How does a small helical protein hold on to a surface made mostly of β-strands? The site on N-acetylglutamate synthase considered here mixes glycines and valines with histidines, hydroxyl groups and charges, so a binder has to cover nonpolar patches while leaving polar groups with partners. All structures and binding effects below are computed, not measured, and may be mistaken.

Target sequence: MLQYDGKTFIPQSNSSNGEVSEGTIFQYRQDGNILTGTYQGGSIVSGVLVGTVKEDGTLHFRYHHVGKDGSMRSGSCHSTPKQLDNGKIQLLERWKWMDGDQSEGESVIVEQ

Starting minibinder: NSEESEENRLILELIIRLAKYFEEHVEDILEDFSDLSPEDLKRMVRHGREALRRIVRKQEAKL

The binder meets the target with two helices and the loop between them. Each mutant is built from the best design so far and compared with it, and every substitution is in the binder.

## Mutant 1: Phe33 and Leu36

Phe33 lies against the target's Gly51, Thr52, His60 and Phe61, and Leu36 in the loop touches its Thr52. Should Phe33Leu with Leu36Val be a priority to make?

No, predicted binding falls sharply. Leu33 finds no lasting contact and Val36 only grazes the target's Thr52. Both smaller side chains probably fall short of the surface, though their effects cannot be separated.

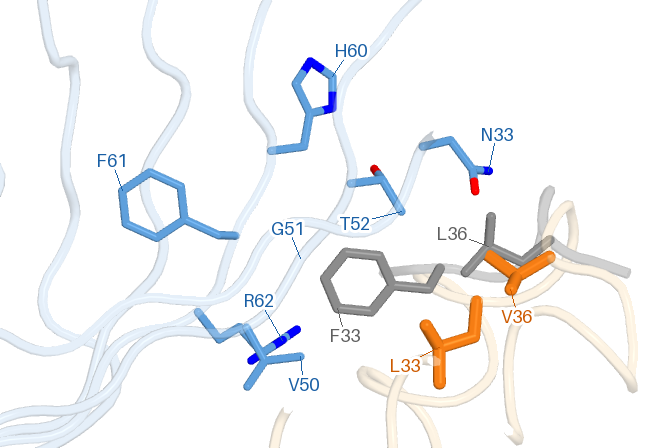
Phe33Leu and Leu36Val near the target's Gly51, Thr52, His60 and Phe61, with old side chains gray, new ones orange and target residues blue. Only one of the repeated predictions is pictured each time, with dashes for its possible hydrogen bonds; only those that persist from model to model count as bonds in the text.

## Mutant 2: Leu14 and Tyr21

In the first helix, Leu14 nestles among the target's Ser46, His64, His65, Val66 and Met72, while Tyr21 rests on its His64 and Ser74. Do Leu14Asn and Tyr21Pro make the binder stick better?

No, modelled binding is worse. Asn14 merely brushes the target's Val45 and Val66, and Pro21 keeps only its His64. A polar amide is a poor stand-in for leucine, and proline tends to disrupt helices, so either could be responsible.

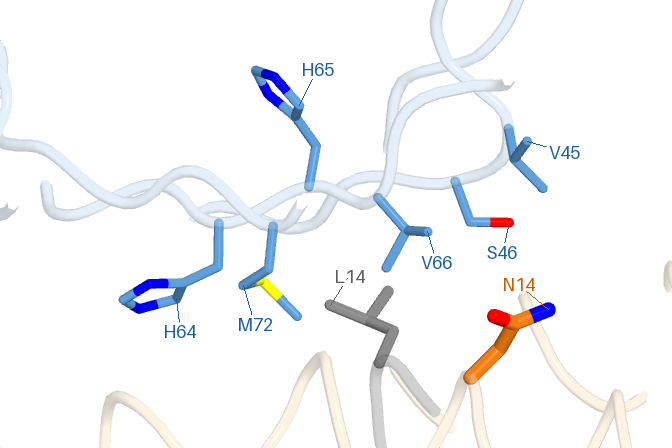
Leu14Asn beside the target's Ser46, His64, Val66 and Met72.

## Mutant 3: Tyr21 and Ile55

Tyr21 contacts the target's His64 and Ser74, and Ile55 in the second helix covers its Thr38. Tyr21Phe with Ile55Val: keep or toss?

Toss, as predicted binding is far weaker. Val55 still reaches the target's Thr38, but Phe21 loses its Ser74, and binder Asp28 loses a salt bridge to its Arg62. Removing just a hydroxyl and a methyl group appears costly.

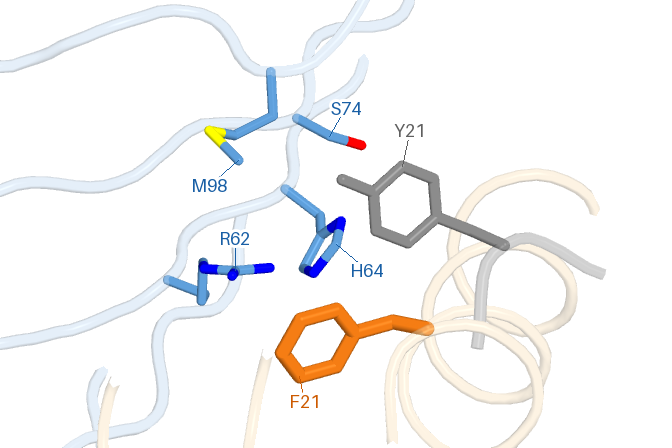
Tyr21Phe with the target's Arg62, His64, Ser74 and Met98.

## Mutant 4: Asp35

Asp35, in the loop, only just reaches the target's Lys54. True or false: Asp35Glu binds less tightly than the best design so far?

False, it is predicted to bind more tightly. Glu35 forms a salt bridge with that lysine, probably because an extra methylene brings the charge within range. The gain comes despite the loss of binder Asp28's bridge to target Arg62, and Glu35 is carried forward.

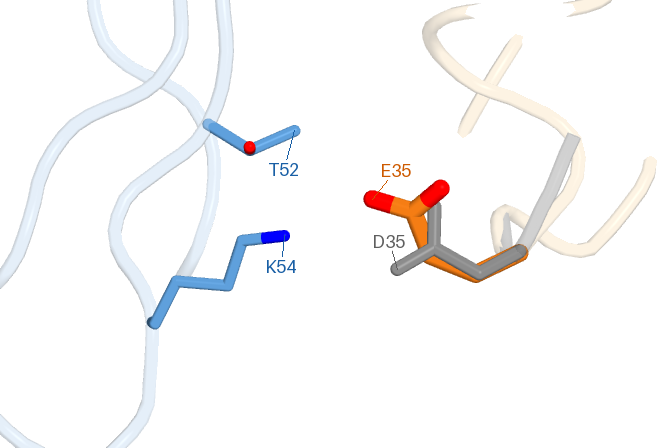
Asp35Glu near the target's Thr52 and Lys54.

## Mutant 5: Tyr21

In the updated model, Tyr21 hydrogen-bonds to the target's Arg62 as well as touching its His64 and Ser74. Does Tyr21Phe alone favour or disfavour binding?

It disfavours binding in the prediction. Phe21 retains only the histidine contact. Since the residues differ by just a hydroxyl, that group seems to tie the ring to its polar surroundings.

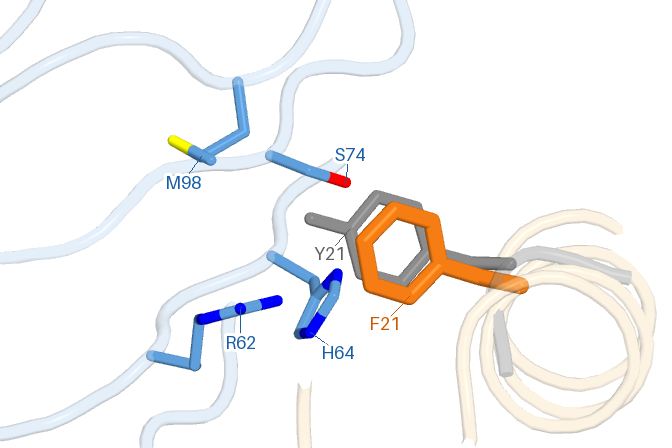
Tyr21Phe among the target's Arg62, His64 and Ser74.

## Mutant 6: Tyr21, Ile29, Phe33 and Arg43

Tyr21, Phe33 and, faintly, Ile29 all meet the target's Arg62. Arg43 forms a salt bridge with its Asp31 and hydrogen-bonds to its Asn33. Are Tyr21Trp, Ile29Glu, Phe33Tyr and Arg43Tyr together a gain, a loss or a wash?

They are a large predicted loss. The model cannot place this binder reliably, so there are no new contacts to interpret. Losing Arg43's charge is one plausible cause among several.

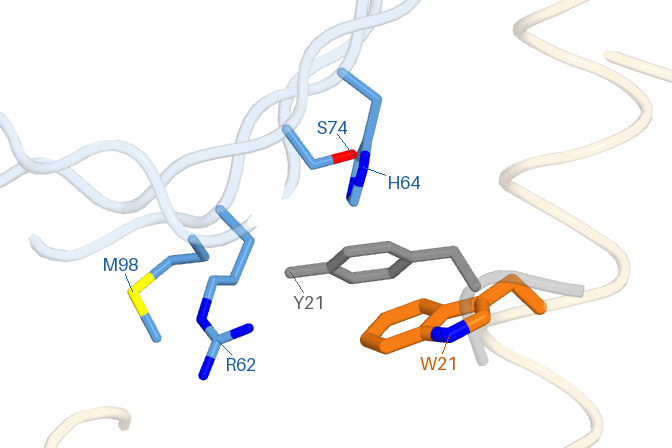
Tyr21Trp, with the mutant laid onto the earlier design's pose, near the target's Arg62, His64 and Ser74.

## Mutant 7: Ile55

Ile55 sits against the target's Thr38. Does Ile55Thr deserve priority?

No, computed binding drops steeply. Thr55 only skims the target's Thr38, Ser46, Gly47 and Val48. Threonine is branched like isoleucine but shorter and polar, which suggests that this spot needs enough nonpolar bulk to cover it.

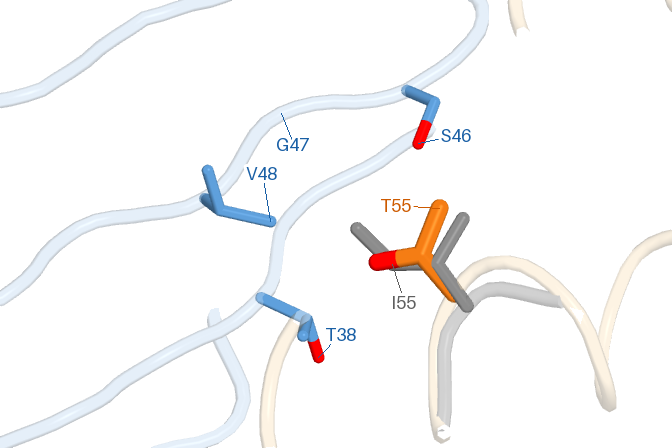
Ile55Thr facing the target's Thr38, Ser46, Gly47 and Val48.

## Mutant 8: Arg17, Tyr21, Phe33 and Arg54

Arg17 leans on the target's Met72, Tyr21 and Phe33 flank its Arg62, and Arg54 lies near its like-charged Arg29. Would Arg17Gly, Tyr21Leu, Phe33Trp and Arg54Gln improve the hold?

No, the predicted hold is much weaker. Gly17 scarcely touches the target and Leu21 loses the hydrogen bond. Trp33 shifts to the target's Val50 and Gly51, away from its Thr52 and His60. Any relief of charge repulsion by Gln54 seems to be outweighed.

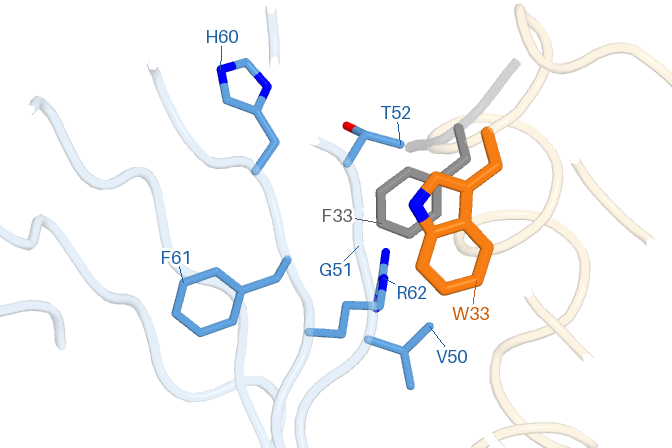
Phe33Trp near the target's Val50, Gly51, Thr52 and His60.

## Mutant 9: Arg17, Asp28, Arg43 and His47

Arg17 touches the target's Met72, Asp28 grazes its Arg62, and Arg43 and His47 both hydrogen-bond to its Asp31. Are Arg17Val, Asp28Gln, Arg43Phe and His47Arg worth keeping?

No, modelled binding is far worse, and no trustworthy pose emerges. As in mutant 6, an aromatic ring replaces Arg43, hinting that its polar network matters, but neither mutant isolates that substitution.

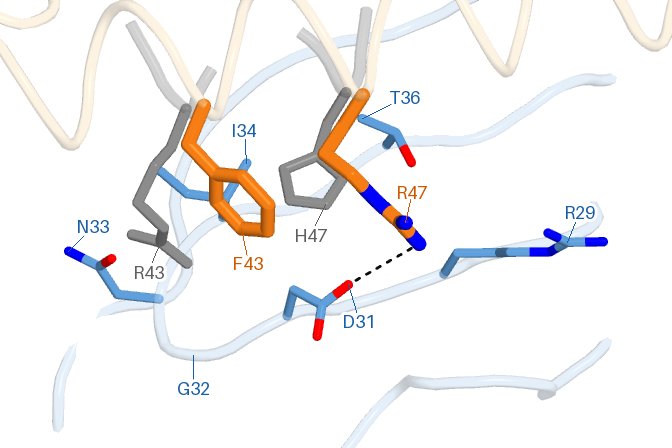
Arg43Phe and His47Arg near the target's Asp31, Asn33 and Ile34.

## Mutant 10: Arg17 and Leu18

Arg17 rests on the target's Met72 and Leu18 on its His64. Is it true that Arg17Tyr with Leu18Tyr binds less tightly?

No, predicted binding is tighter, and both are carried forward. Tyr17 lies along the target's Met72 and Arg73 and hydrogen-bonds to its Ser74, while Tyr18 adds contact with its Val48. Binder Tyr21 trades its bond to target Arg62 for one to the backbone of target Met98. The rings probably cover the strands more fully, though their shares are unresolved here.

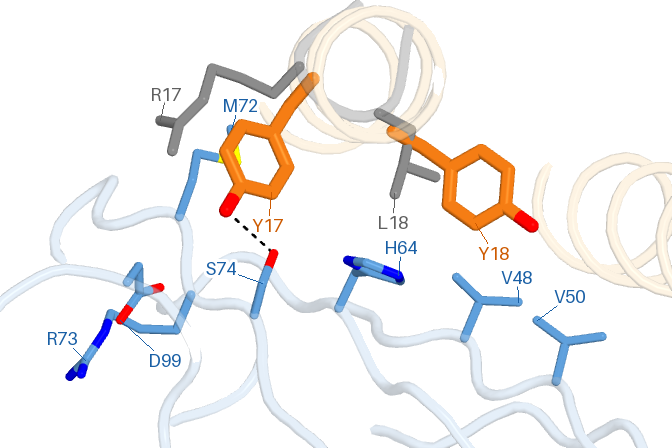
Arg17Tyr and Leu18Tyr with the target's Val48, His64, Met72, Arg73 and Ser74.

## Mutant 11: Ile11, Tyr18, Phe33 and Glu35

Ile11 touches the target's Ser46, Tyr18 its Val48 and His64, and Phe33 the patch around its Gly51. Glu35 now only brushes its Thr52 and Lys54. Do Ile11Val, Tyr18Phe, Phe33Leu and Glu35Phe favour binding?

They strongly disfavour it in the model. Phe18 preserves the old contacts and Phe35 meets the target's Thr52, but Val11 hardly reaches the surface. Leu33 again makes no stable contact, so the missing ring is a likely contributor.

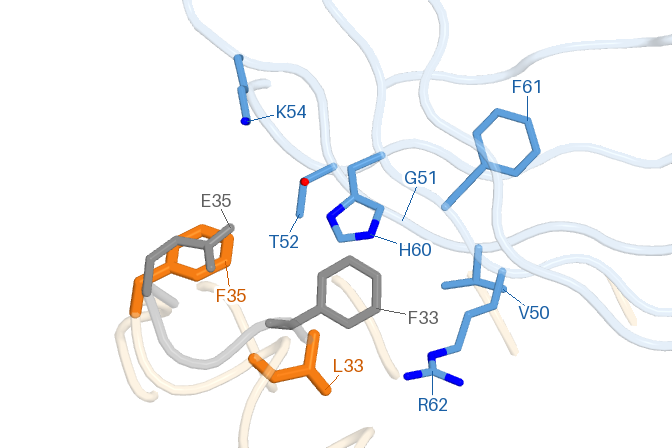
Phe33Leu and Glu35Phe near the target's Gly51, Thr52, Lys54 and His60.

## Mutant 12: Glu6, Glu7, Tyr21 and Asp28

Glu6 has no regular partner, Glu7 touches the target's Val45, Tyr21 bonds to its Met98 backbone, and Asp28 again pairs with its Arg62. Glu6Ala, Glu7Arg, Tyr21His and Asp28Glu: gain, loss or wash?

The prediction is a loss. Arg7 keeps the valine contact, but His21 touches only the target's His64, and Glu28 loses the salt bridge. Histidine may be too short to stand in for tyrosine, and lengthening an acid does not always improve its pairing.

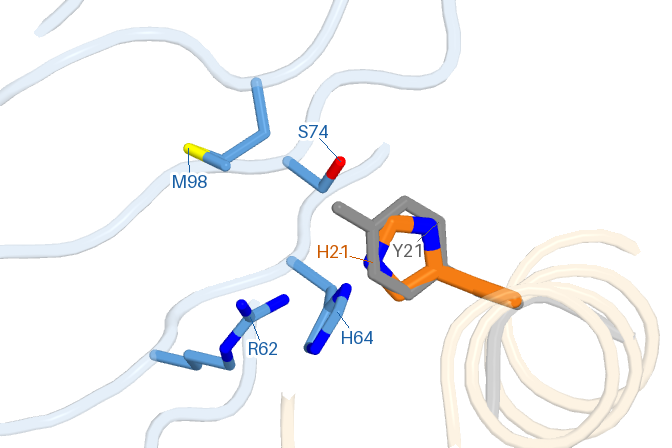
Tyr21His beside the target's His64, Ser74 and Met98.

## Mutant 13: Glu7, Leu10, Leu14 and Tyr18

Glu7 and Leu10 share the target's Val45, Leu14 spans the patch around its Val66, and Tyr18 covers its Val48 and His64. Should Glu7Ile, Leu10Met, Leu14Thr and Tyr18Phe move up the queue?

No, expected binding falls a long way. Phe18 keeps its contacts and Met10 touches the target's Val45 and Lys68, but Ile7 disengages. Thr14 holds only the target's Val66, so a small polar residue probably leaves leucine's space underfilled.

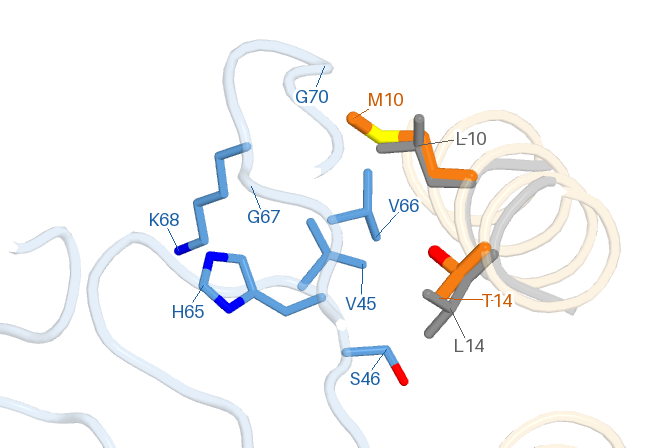
Leu14Thr and Leu10Met near the target's Val45, Ser46, Val66 and Lys68.

## Mutant 14: Ile11, Leu14, Leu36 and Ile55

These residues contact the target's Ser46, the patch around its Val66, its Thr52 and its Thr38, respectively. Do Ile11Thr, Leu14Lys, Leu36Phe and Ile55Val make the binder stick better?

No, predicted binding is much worse. Phe36 and Val55 keep their partners, but Thr11 barely makes contact and Lys14 retains only the target's Val66. Binder Glu7 and Leu10 also let go, suggesting that polar groups on this face displace the first helix.

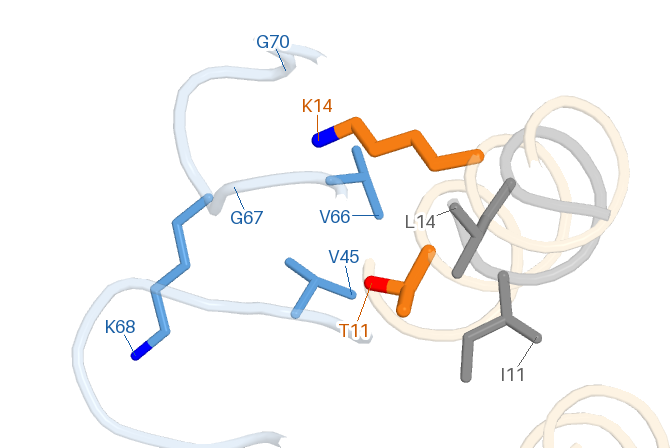
Leu14Lys and Ile11Thr near the target's Val45 and Val66, with the old binder laid onto the new pose.

## Mutant 15: Tyr17

Tyr17 lies on the target's Met72 and Arg73 and bonds to its Ser74. Keep or toss the reversion Tyr17Arg?

Toss it, since computed binding weakens. Arg17 keeps the serine bond and even gains a salt bridge to the target's Asp99. However, it loses the target's Arg73, and binder Leu14 and Tyr21 lose contacts too. The ring's fit appears to be worth more than an added charge pair.

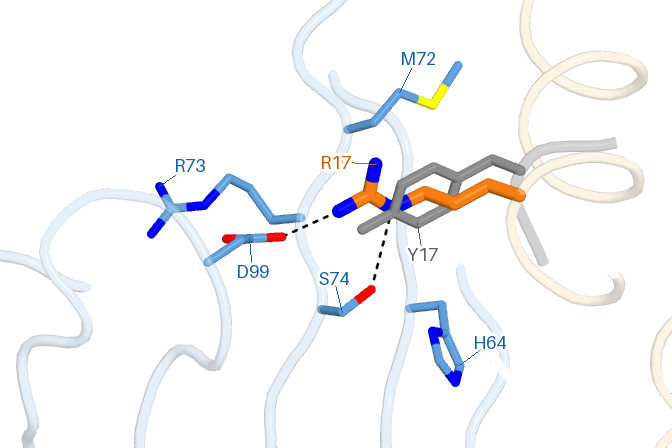
Tyr17Arg with the target's Met72, Arg73, Ser74 and Asp99.

## Mutant 16: Ile11 and Tyr21

Ile11 rests on the target's Ser46, and Tyr21 bonds to its Met98 backbone. True or false: Ile11Glu with Tyr21Phe binds less tightly?

True, and by a wide predicted margin. Glu11 gains a hydrogen bond to that serine, but Phe21 can only lie against the target's His64, Ser74 and Met98. Binder Ile55 also leaves target Thr38. The missing hydroxyl probably contributes, as may the cost of partly burying a charge.

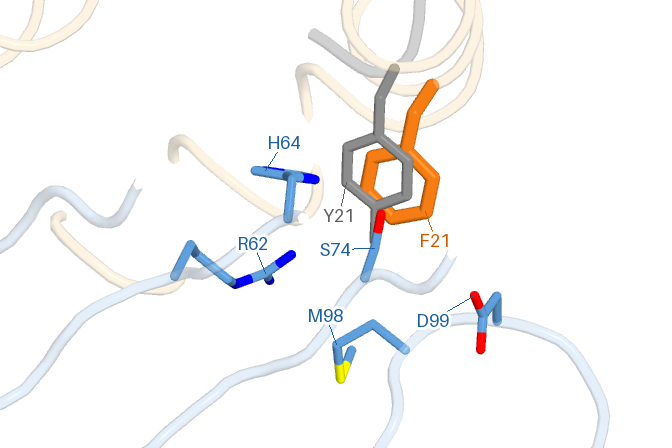
Tyr21Phe near the target's His64, Ser74 and Met98.

## Mutant 17: Tyr21

Tyr21 touches the target's His64 and Ser74 and bonds to its Met98 backbone. Which way does Tyr21Trp alone push binding?

It is predicted to disfavour binding. Trp21 lies against the target's Arg62 and His64 but loses the serine contact and the backbone bond. A larger ring apparently cannot replace a well-placed hydroxyl.

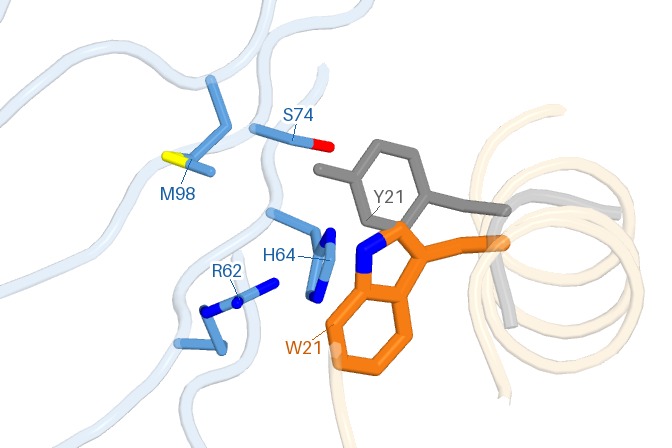
Tyr21Trp among the target's Arg62, His64, Ser74 and Met98.

## Mutant 18: Tyr18, Met44, Arg54 and Lys58

Tyr18 covers the target's Val48 and His64, and Arg54 bonds to its Thr36. Met44 lightly touches its Ile34, Val50 and Gly51, and Lys58 its Gln27 and Gln40. Are Tyr18Phe, Met44Leu, Arg54His and Lys58Met a gain, a loss or a wash?

They are a modelled loss. Leu44 sits more snugly and Met58 stays marginal, while Phe18 loses the target's Val48 and His54 gives up the Thr36 bond to touch its Thr38. These mixed changes point to no single cause.

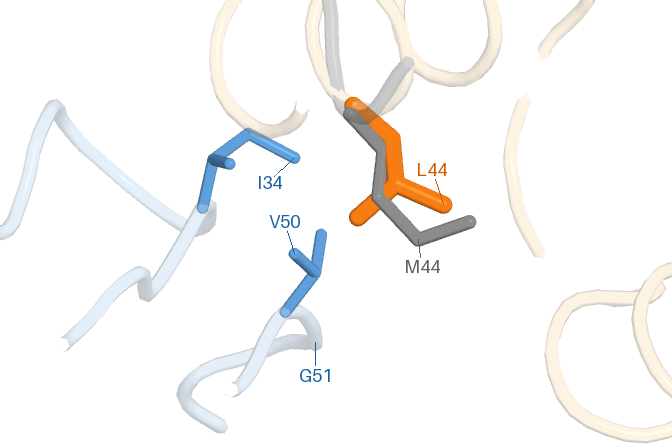
Met44Leu against the target's Ile34, Val50 and Gly51.

## Mutant 19: Tyr18, Val26, His47 and Lys58

Tyr18 touches the target's Val48 and His64, and Val26 has no lasting contact. His47 bonds to the target's Asp31, and Lys58 grazes its Gln27 and Gln40. Should Tyr18Leu, Val26Ala, His47Asn and Lys58Arg be prioritized?

Yes, predicted binding rises, and all are kept. Leu18 still touches the target's His64, and Asn47 preserves the bond to its Asp31. Arg58 hydrogen-bonds to its Gln27, Thr38 and Gln40. Arginine's broad guanidinium group plausibly explains the gain, although no mutant tests it alone.

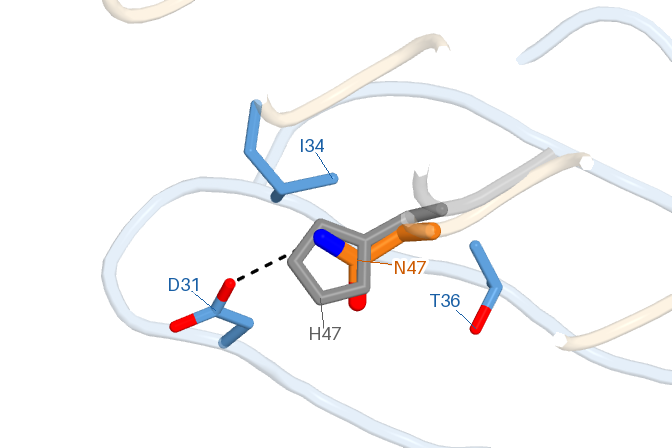
His47Asn near the target's Asp31, Ile34 and Thr36.

## What the target wants

Mutant 19 is the best design overall, with a confidently modelled interface and far better predicted binding than the start. It carries Arg17Tyr, Val26Ala, Asp35Glu, His47Asn and Lys58Arg, with position 18 back to leucine.

Its sequence: NSEESEENRLILELIIYLAKYFEEHAEDILEDFSELSPEDLKRMVRNGREALRRIVRRQEAKL

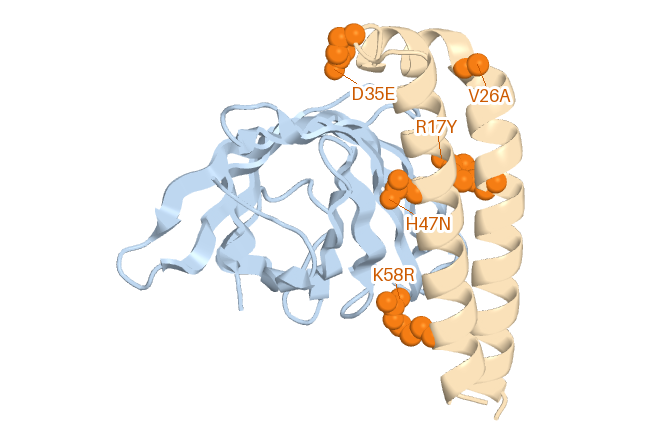
The whole final complex, with the target pale blue, the binder pale orange and side chains that differ from the start as orange spheres.

Along the first helix, the predictions favour nonpolar Ile11 and Leu14 over the target's Val45, Ser46 and Val66, and tyrosines at 17 and 21 that combine ring contact with hydrogen bonds to its Ser74 and Met98 backbone. Single substitutions support both tyrosines, whereas position 18 accepts leucine or tyrosine. Phe33 appears to suit the patch around the target's Gly51, and Ile55 supplies nonpolar bulk over its Thr38.

Around these, the models favour polar side chains that reach their partners: Glu35 for the target's Lys54, Arg43 and Asn47 for its Asp31, and Arg58 for its Gln27, Thr38 and Gln40. Of these, only Glu35 is tested alone.

The predictions argue against replacing either tyrosine or putting threonine at 55. With less certainty, because the substitutions come in groups, they also discourage polar residues at 11 and 14, leucine at 33 and aromatic rings at 43. A new hydrogen bond or salt bridge does not ensure a predicted gain when the surrounding fit suffers.